Questions for a Nanobody Facing a Helical, Mostly Polar Site

One leucine stands out on this target's binding site, because nearly everything around it on the helices is polar or charged. How should a binder hold that greasy spot while satisfying its neighbours? The target is a transcriptional regulator of the BlaI/MecI/CopY family from Lachnospiraceae, and the sequence shown may be only one of its domains. The binder is a nanobody, a single antibody domain that meets its target through three loops, CDR1, CDR2 and CDR3.

Target sequence: MQTLTRKEEQIMQAVWQIGHPCLISEILKKDTTLKRNTVAPGIITLTKKGYLKVDSIGKSMTRTGRAYAPIVTQHAYDEQQKLIQCVVDSQTTKDGILNYIQLLIDTNQADDAFRANLKEKIEK
Starting binder sequence: DVQLQESGGGLVQAGGSLRLSCAASGSISRFLYMGWWRQAPGKEREFVARILMGRFTDLADSVKGRFTISIDSAENTLALQMNRLKPEDTAVYYCFAKSGGKYWGQGTQVTVSS

Structure prediction before any mutation:
């Protein structure tokens, strides 16, 4: 998953908050600090980065412009950002990975399946 | 050796606001996360809010929309802004920090009168 600039992330936050395939005009209404001349080229870049797709459903593509839907969920993006931050903030990559596992445990995201898989990898 | 010191607790009427602060004896940026836990009389200590790597926030459902957790890097403090306080928010509030070890503050009393 490619990294996002601050503006690309801001656009994706608006898309995720809308919660359905959306037009550029809807993105601009959701976040009034964004401008069309930023969002329009940003949408192209986000599509190339694999964050958005043109939604093939709906007639709005023919008259009011293309609708865009997220490929990457906000949860998936945030989890990758947490992992990256752990690695960047740590003295070694291995320490960063261990810190991320600790976050999963402490935030109740280390379910039984994850714990079992982790134990299996350690014991091999 | 890490020391955490809470401040800002007190008595407030329901619907009021308080701001808790936690000062750390070292750079806050070295912690994996910091947060707030609370303990009401006769109850177990429960999670209130945490901030991961100074950026990602996580709040208990019971305080979402009312409480905000933040870091003030210039003052090297963790803060908990508590709005629209309810009597059930009455508890001792503890600052917590995690790095290699776990560090707890002494706690500050918050009392919300009806």
């Amino acid at each position: 998953m490619q990294t996002l600039t601050r503006k690309e992330e801001q656009i994706m936050q608006a898309v995720w908050q809308i919660g359905h395939p959306c037009l550029i005009s809807e993105i601009l209404k959701k976040d009034t600090t964004l401008k069309r001349n930023t969002v329009a080229p940003g949408i192209i870049t986000l599509t190339k980065k694999g964050y958005l797709k043109v939604d093939s459903i709906g007639k709005s593509m023919t008259r009011t412009g293309r609708a865009y839907a997220p490929i990457v969920t906000q949860h998936a993006y945030d989890e990758q950002q947490k992992l990256i931050q752990c690695v960047v903030d740590s003295q070694t990559t291995k320490d960063g990975i261990l810190n991320y596992i600790q976050l999963l445990i402490d935030t109740n995201q280390a379910d039984d399946a994850f714990r079992a898989n982790l134990k299996e990898k350690i014991e091999k | 050796d890490v020391q955490l010191q809470e401040s800002g607790g007190g008595l407030v009427q329901a619907g009021g606001s308080l701001r808790l602060s936690c000062a750390a004896s070292g750079s806050i940026s070295r912690f994996l996360y910091m947060g707030w836990w609370r303990q009401a009389p006769g109850k177990e200590r429960e999670f209130v809010a945490r901030i991961l790597m100074g950026r990602f926030t996580d709040l208990a459902d019971s305080v979402k929309g009312r409480f905000t957790i933040s870091i003030d890097s210039a003052e090297n403090t963790l803060a908990l802004q508590m709005n629209r306080l309810k009597p059930e928010d009455t508890a001792v509030y503890y600052c917590f920090a995690k790095s290699g070890g776990k560090y707890w503050g002494q706690g500050t009393q918050v009392t919300v009168s009806s």

Residues are numbered sequentially along each chain, not by an antibody scheme. The leucine is the target's L103. Around it lie the target's D78, Q81, K82, Q85, C86, D89, N99, Q102, D106 and T107. In the starting model, the binder's L32, Y33 and M53 all meet L103, while R50, L52, F56 and K98 reach its neighbours, and R55 forms a salt bridge with the target's E9, away from the helices.

Structures and binding effects alike are computed, the effects being a structure prediction model's judgement of the interface, and nothing here is measured. Each step tests one change on the template, the best design so far. A change joins the template only if predicted affinity rises.

What happens if L32 in CDR1 becomes methionine, L32M? The leucine rests against the target's N99, Q102 and L103, and methionine is also greasy but longer and more flexible.

Prediction: predicted affinity falls. M32 still meets N99 and L103 but loses Q102. Elsewhere, R50 gains an H-bond to the backbone of D106, while L52 leaves K82 and M53 leaves C86 and L103. The likely reason is that the flexible chain fills this spot less neatly than leucine.

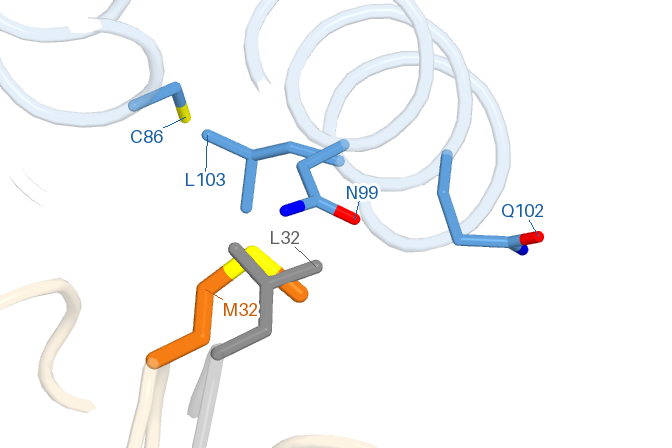
Close-up of L32M, with the old side chain gray, the new one orange and the target's C86, N99, Q102 and L103 blue. Dashes in these pictures mark polar contacts in a single prediction; the description keeps to bonds found in a majority of the models.

Can K98 in CDR3 give up its charge for a greasy, branched side chain, K98I? The lysine lies along the target's Q102.

Prediction: predicted affinity falls sharply, and the model finds no placement for I98 that it trusts. Isoleucine offers nothing polar to a glutamine, which probably explains the loss.

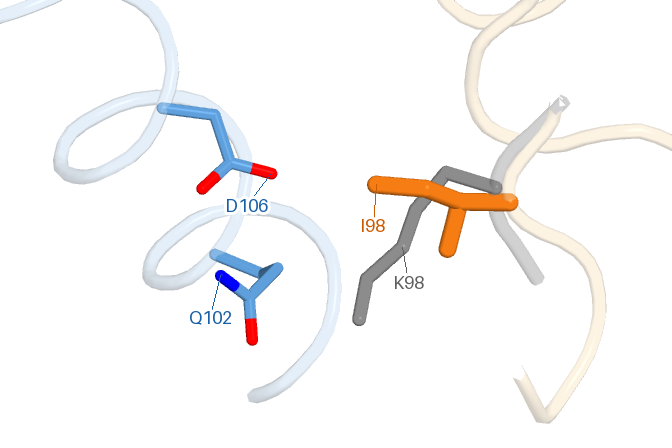
Close-up of K98I, laid onto the earlier design's pose, with the target's Q102 and D106.

Does the charge on D58 matter? The change D58N, in CDR2, keeps the size and polarity but removes the negative charge. The aspartate only grazes the target's T107.

Prediction: predicted affinity holds about level. N58 grazes T107 just as D58 did, so the charge appears to count for little here.

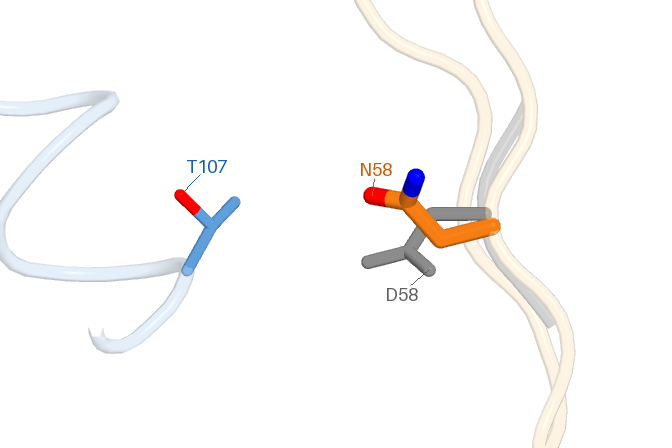
Close-up of D58N beside the target's T107.

What if Y33 in CDR1 swaps its aromatic ring for a polar amide, Y33Q? The tyrosine covers the target's L103 and D106 and also forms an H-bond with D106.

Prediction: predicted affinity falls. Q33 keeps only a slight touch on D106, and L52 lets go of K82. Three polar contacts appear in exchange: R50 with the backbone of D106, R55 with Q85, and K98 in a salt bridge with D106. They do not make up the difference, perhaps because glutamine has no ring to cover L103.

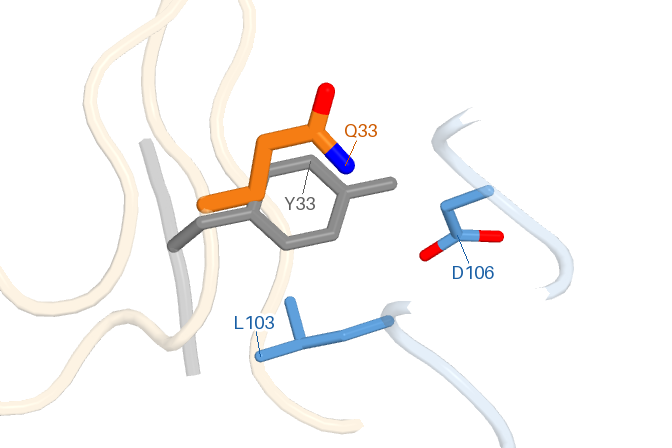
Close-up of Y33Q with the target's L103 and D106.

Would a purely greasy residue serve better in the same place, Y33L? The template still has the tyrosine against L103 and D106, with its H-bond to D106.

Prediction: predicted affinity falls sharply, further than with glutamine, and L33 has no dependable position in the model. Leucine could suit L103, but it has no polar group for D106, a plausible cause of the loss.

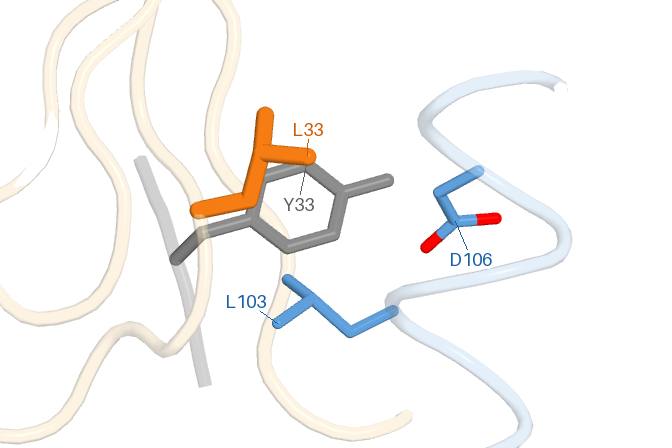
Close-up of Y33L with the target's L103 and D106.

How much does the long side chain of M53 contribute? The change M53A cuts it back to a single methyl group. In CDR2, the methionine reaches four target residues, K82, Q85, C86 and L103.

Prediction: predicted affinity falls sharply, and the model cannot settle A53 against the target. Alanine is probably too short to span the area that methionine covers.

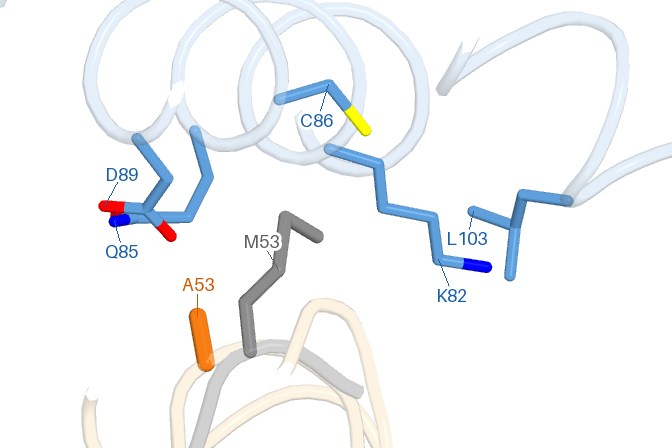
Close-up of M53A with the target's K82, Q85, C86, D89 and L103.

Can a residue that does not touch the target still matter? K102 sits in CDR3 with no steady target contact, and the change K102E reverses its charge.

Prediction: predicted affinity rises, and K102E joins the template. E102 makes no steady contact either. The differences lie elsewhere: R50 now has an H-bond to the backbone of D106, R55 trades its salt bridge with E9 for an H-bond to Q85, and K98 forms a salt bridge with D106. The reversed charge may favour this arrangement indirectly, but the contacts do not show how.

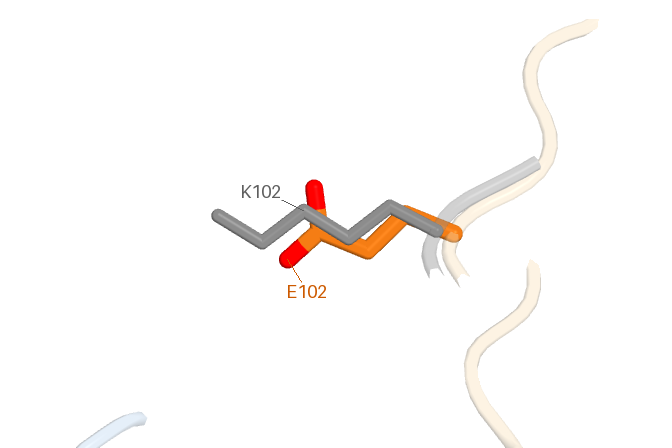
Close-up of K102E, with no target residue close enough to be drawn.

With K102E in the template, could an aromatic ring replace the lysine at position 98, K98F? K98 now rests on the target's Q102 and also pairs with D106 in a salt bridge.

Prediction: predicted affinity falls sharply, and F98 has no reliable placement. Phenylalanine carries no charge to answer D106, which likely counts against it.

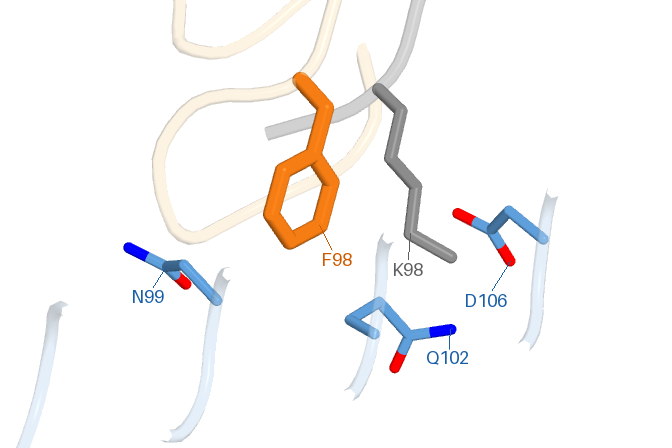
Close-up of K98F with the target's N99, Q102 and D106.

Would a greasy side chain at position 58 gain more from the target than the aspartate does, D58L? D58 still barely meets T107.

Prediction: predicted affinity falls sharply, and the model loses confidence in where L58 goes. Asparagine was tolerated here, so the trouble is probably leucine's greasy character in a polar setting rather than the missing charge.

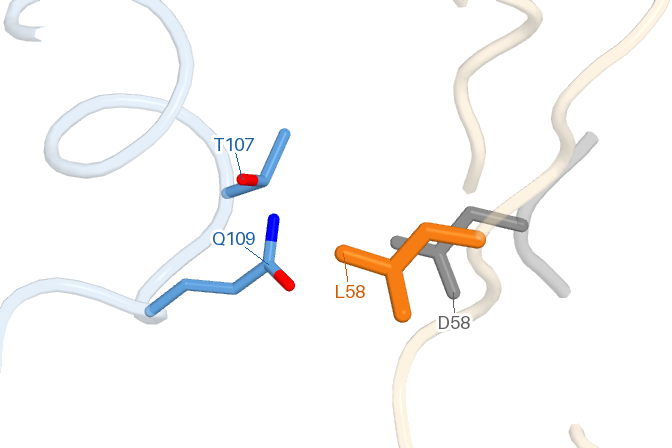
Close-up of D58L with the target's T107 and Q109.

Does adding a hydroxyl to the ring make an aromatic workable at position 98, K98Y? The lysine being replaced holds Q102 and the salt bridge with D106.

Prediction: predicted affinity falls sharply once more, with no trustworthy position for Y98. Tyrosine is partly polar but normally uncharged, so it cannot replace lysine's pairing with D106, a reasonable explanation for the drop.

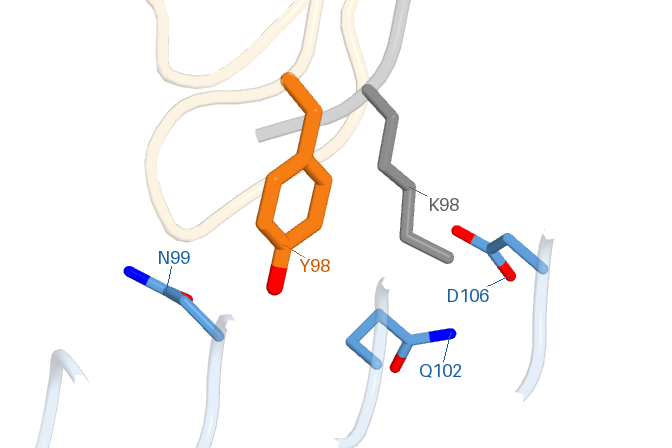
Close-up of K98Y with the target's N99, Q102 and D106.

What does the ring of F56 in CDR2 provide? The change F56S replaces it with a small polar side chain. The phenylalanine lies over the target's Q81 and K82.

Prediction: predicted affinity falls sharply, and S56 is left without a convincing pose. Serine is likely too small to cover what the ring covered.

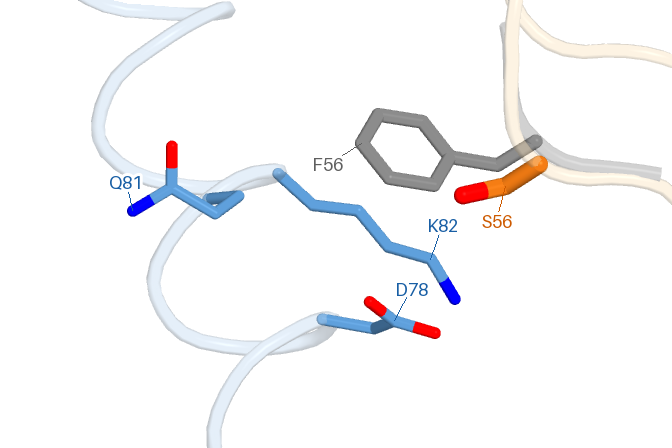
Close-up of F56S, laid onto the earlier design's pose, with the target's D78, Q81 and K82.

Is there room for something much larger at position 32, L32W? In the template the leucine sits among N99, Q102 and L103.

Prediction: predicted affinity falls sharply, and the model offers no firm position for W32. Tryptophan's bulk is probably too much for a spot that leucine fills.

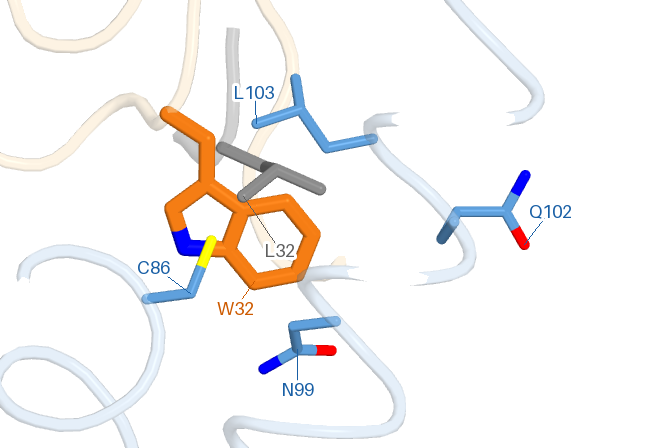
Close-up of L32W with the target's C86, N99, Q102 and L103.

Can moving a single methyl group make a difference? The change L52I, in CDR2, keeps the size and greasiness of the side chain but places its branch closer to the backbone. L52 lies against the target's K82.

Prediction: predicted affinity rises, and L52I joins K102E in the template. I52 turns from K82 to L103, while R50 loses its H-bond to the backbone of D106. A greasy side chain meeting the site's leucine instead of a charged lysine is a likely source of the gain.

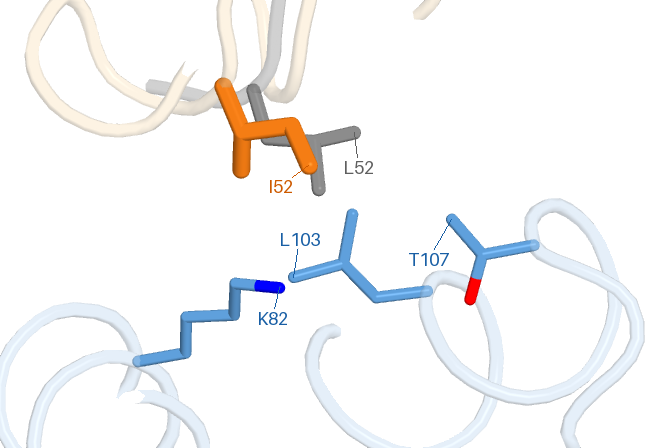
Close-up of L52I with the target's K82, L103 and T107.

Would a longer acid at position 58 find a partner, D58E? On the template, now K102E/L52I, D58 still has only a faint contact with T107.

Prediction: predicted affinity stays about the same. E58 does find new contacts, a salt bridge with K82 and a fuller one with T107. Why these bring no predicted gain is not clear from the contacts; the cost of holding a flexible side chain in place may offset them.

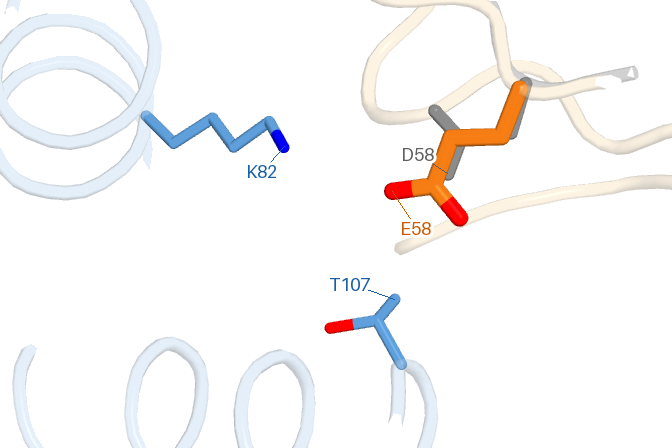
Close-up of D58E with the target's K82 and T107.

Can histidine stand in for the lysine in CDR3, K98H? It is polar and only sometimes charged, whereas K98 combines contact with Q102 and a salt bridge to D106.

Prediction: predicted affinity is essentially unchanged. H98 keeps Q102, but the salt bridge is gone. Histidine's polar ring, which can carry a positive charge, may be enough to suit this polar corner.

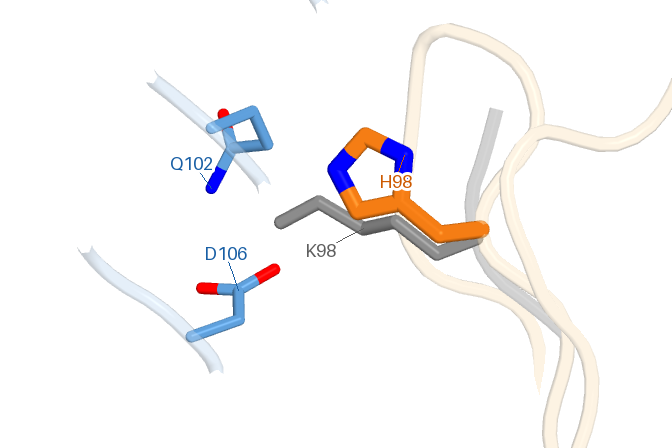
Close-up of K98H with the target's Q102 and D106.

What if the ring at position 56 grows, F56W? F56 covers Q81 and K82, and tryptophan is the larger aromatic.

Prediction: predicted affinity rises, and F56W is carried forward, making the template K102E/L52I/F56W. W56 keeps Q81 and K82 and adds D78 and Q85, while R55 gives up its H-bond to Q85. The broader ring system covers more of the helix, the probable reason for the gain.

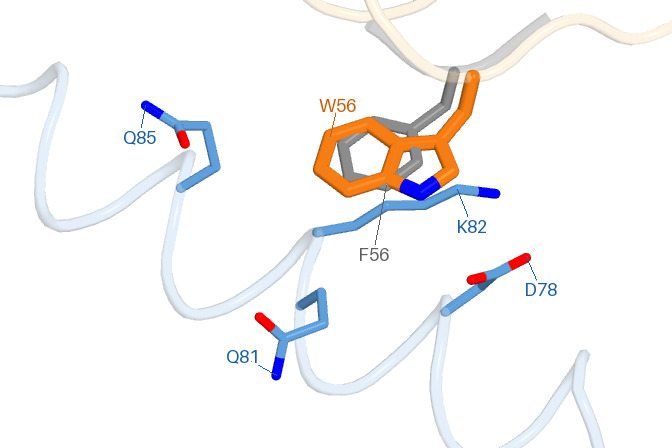
Close-up of F56W with the target's D78, Q81, K82 and Q85.

Could a long, positively charged chain do the same work, W56K? The tryptophan touches D78, Q81, K82 and Q85, a group that includes both an acid and a lysine.

Prediction: predicted affinity falls sharply, and K56 finds no secure place in the model. Lysine lacks the broad aromatic surface and would bring its charge near the like charge of K82, which may explain the loss.

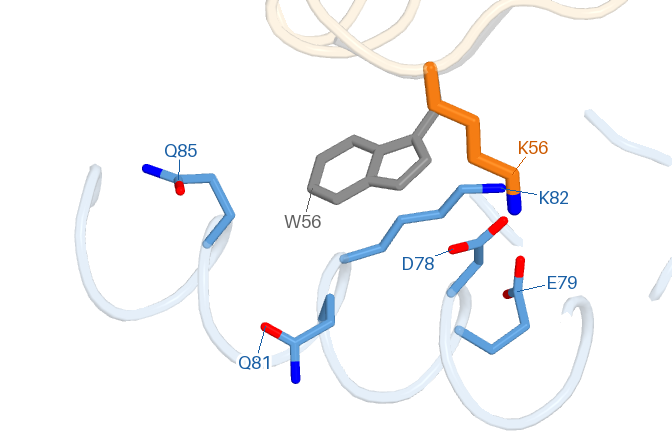
Close-up of W56K, laid onto the earlier design's pose, with the target's D78, E79, Q81, K82 and Q85.

How does CDR1 respond to a rigid residue, Y33P? The tyrosine still meets L103 and D106 and keeps its H-bond to D106.

Prediction: predicted affinity falls sharply. P33 only brushes L103, D106 and T107. F31 picks up C86 and D89, but L32 loses N99 and Q102, and K98 loses Q102. Proline restricts the backbone, which may help account for the disturbance among its neighbours.

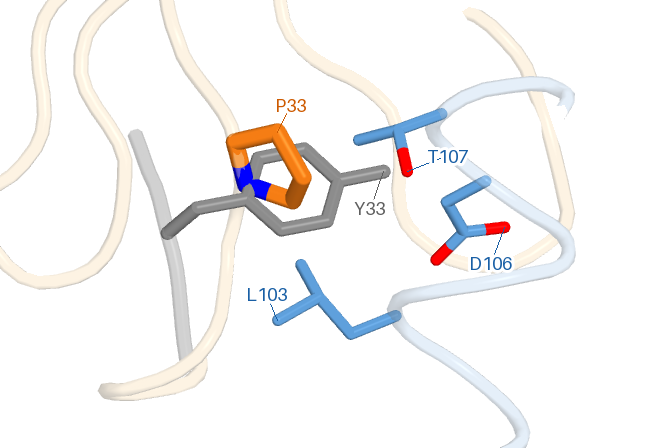
Close-up of Y33P with the target's L103, D106 and T107.

Would a small, greasy, branched residue be gentler at this position, Y33V? It would replace the same tyrosine contacts with L103 and D106, H-bond included.

Prediction: predicted affinity falls sharply. V33 makes only light contact with L103, D106 and T107, and K98 shifts from Q102 to D106. Valine is much smaller than tyrosine and has no polar group for D106, so both losses may contribute.

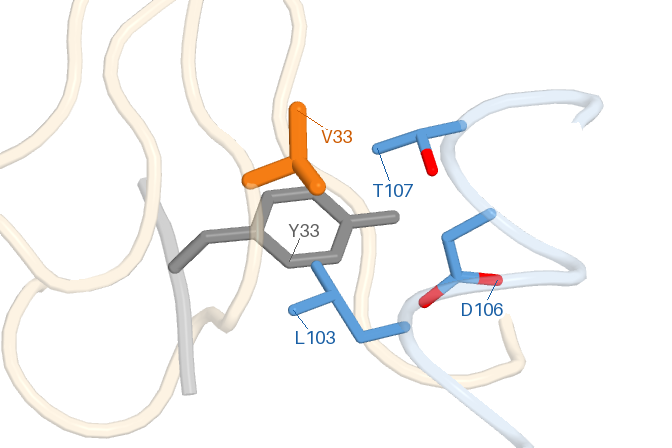
Close-up of Y33V with the target's L103, D106 and T107.

Which design stands at the end? It is the template with K102E/L52I/F56W, whose predicted affinity is far above that of the starting design. The model is confident in its predicted interface.

Final binder sequence: DVQLQESGGGLVQAGGSLRLSCAASGSISRFLYMGWWRQAPGKEREFVARIIMGRWTDLADSVKGRFTISIDSAENTLALQMNRLKPEDTAVYYCFAKSGGEYWGQGTQVTVSS

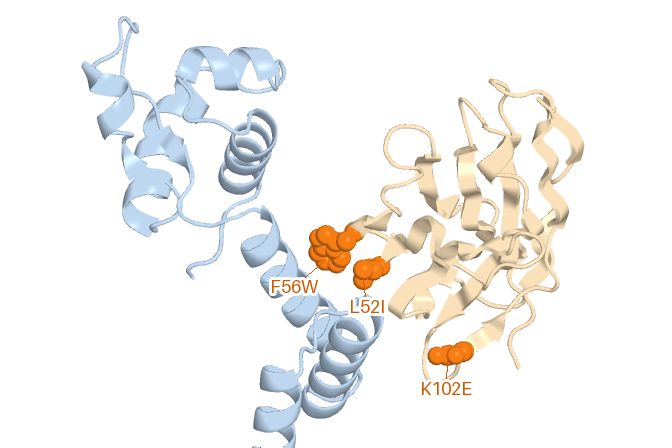
The whole final complex, with the target pale blue, the binder pale orange and the side chains that differ from the start as orange spheres.

What, then, does this target want from a binder? The predictions favor a greasy core around the target's L103, ringed by side chains that respect its polar neighbours. At position 32, leucine is preferred over longer methionine and much bulkier tryptophan. At position 33, tyrosine pairs a ring for L103 with an H-bond to D106; glutamine costs predicted affinity, and leucine, proline and valine cost more. At position 52, isoleucine is favored over leucine and meets L103 directly. At position 53, methionine's reach looks important, though alanine is the only alternative tried.

Around that core, position 56 favors a broad aromatic, with tryptophan ahead of phenylalanine, while serine and lysine fare badly. Position 98 suits lysine or histidine, so the salt bridge with D106 does not seem essential, but isoleucine, phenylalanine and tyrosine are best avoided. Position 58 accepts aspartate, asparagine or glutamate, but not leucine. At position 102, glutamate is favored over lysine without touching the target, and the reason remains open.

Two habits follow from these predictions: match greasy side chains to L103 and keep them away from the polar edge at positions 58 and 98, and do not assume that an added contact, such as the salt bridge of E58, will raise predicted affinity.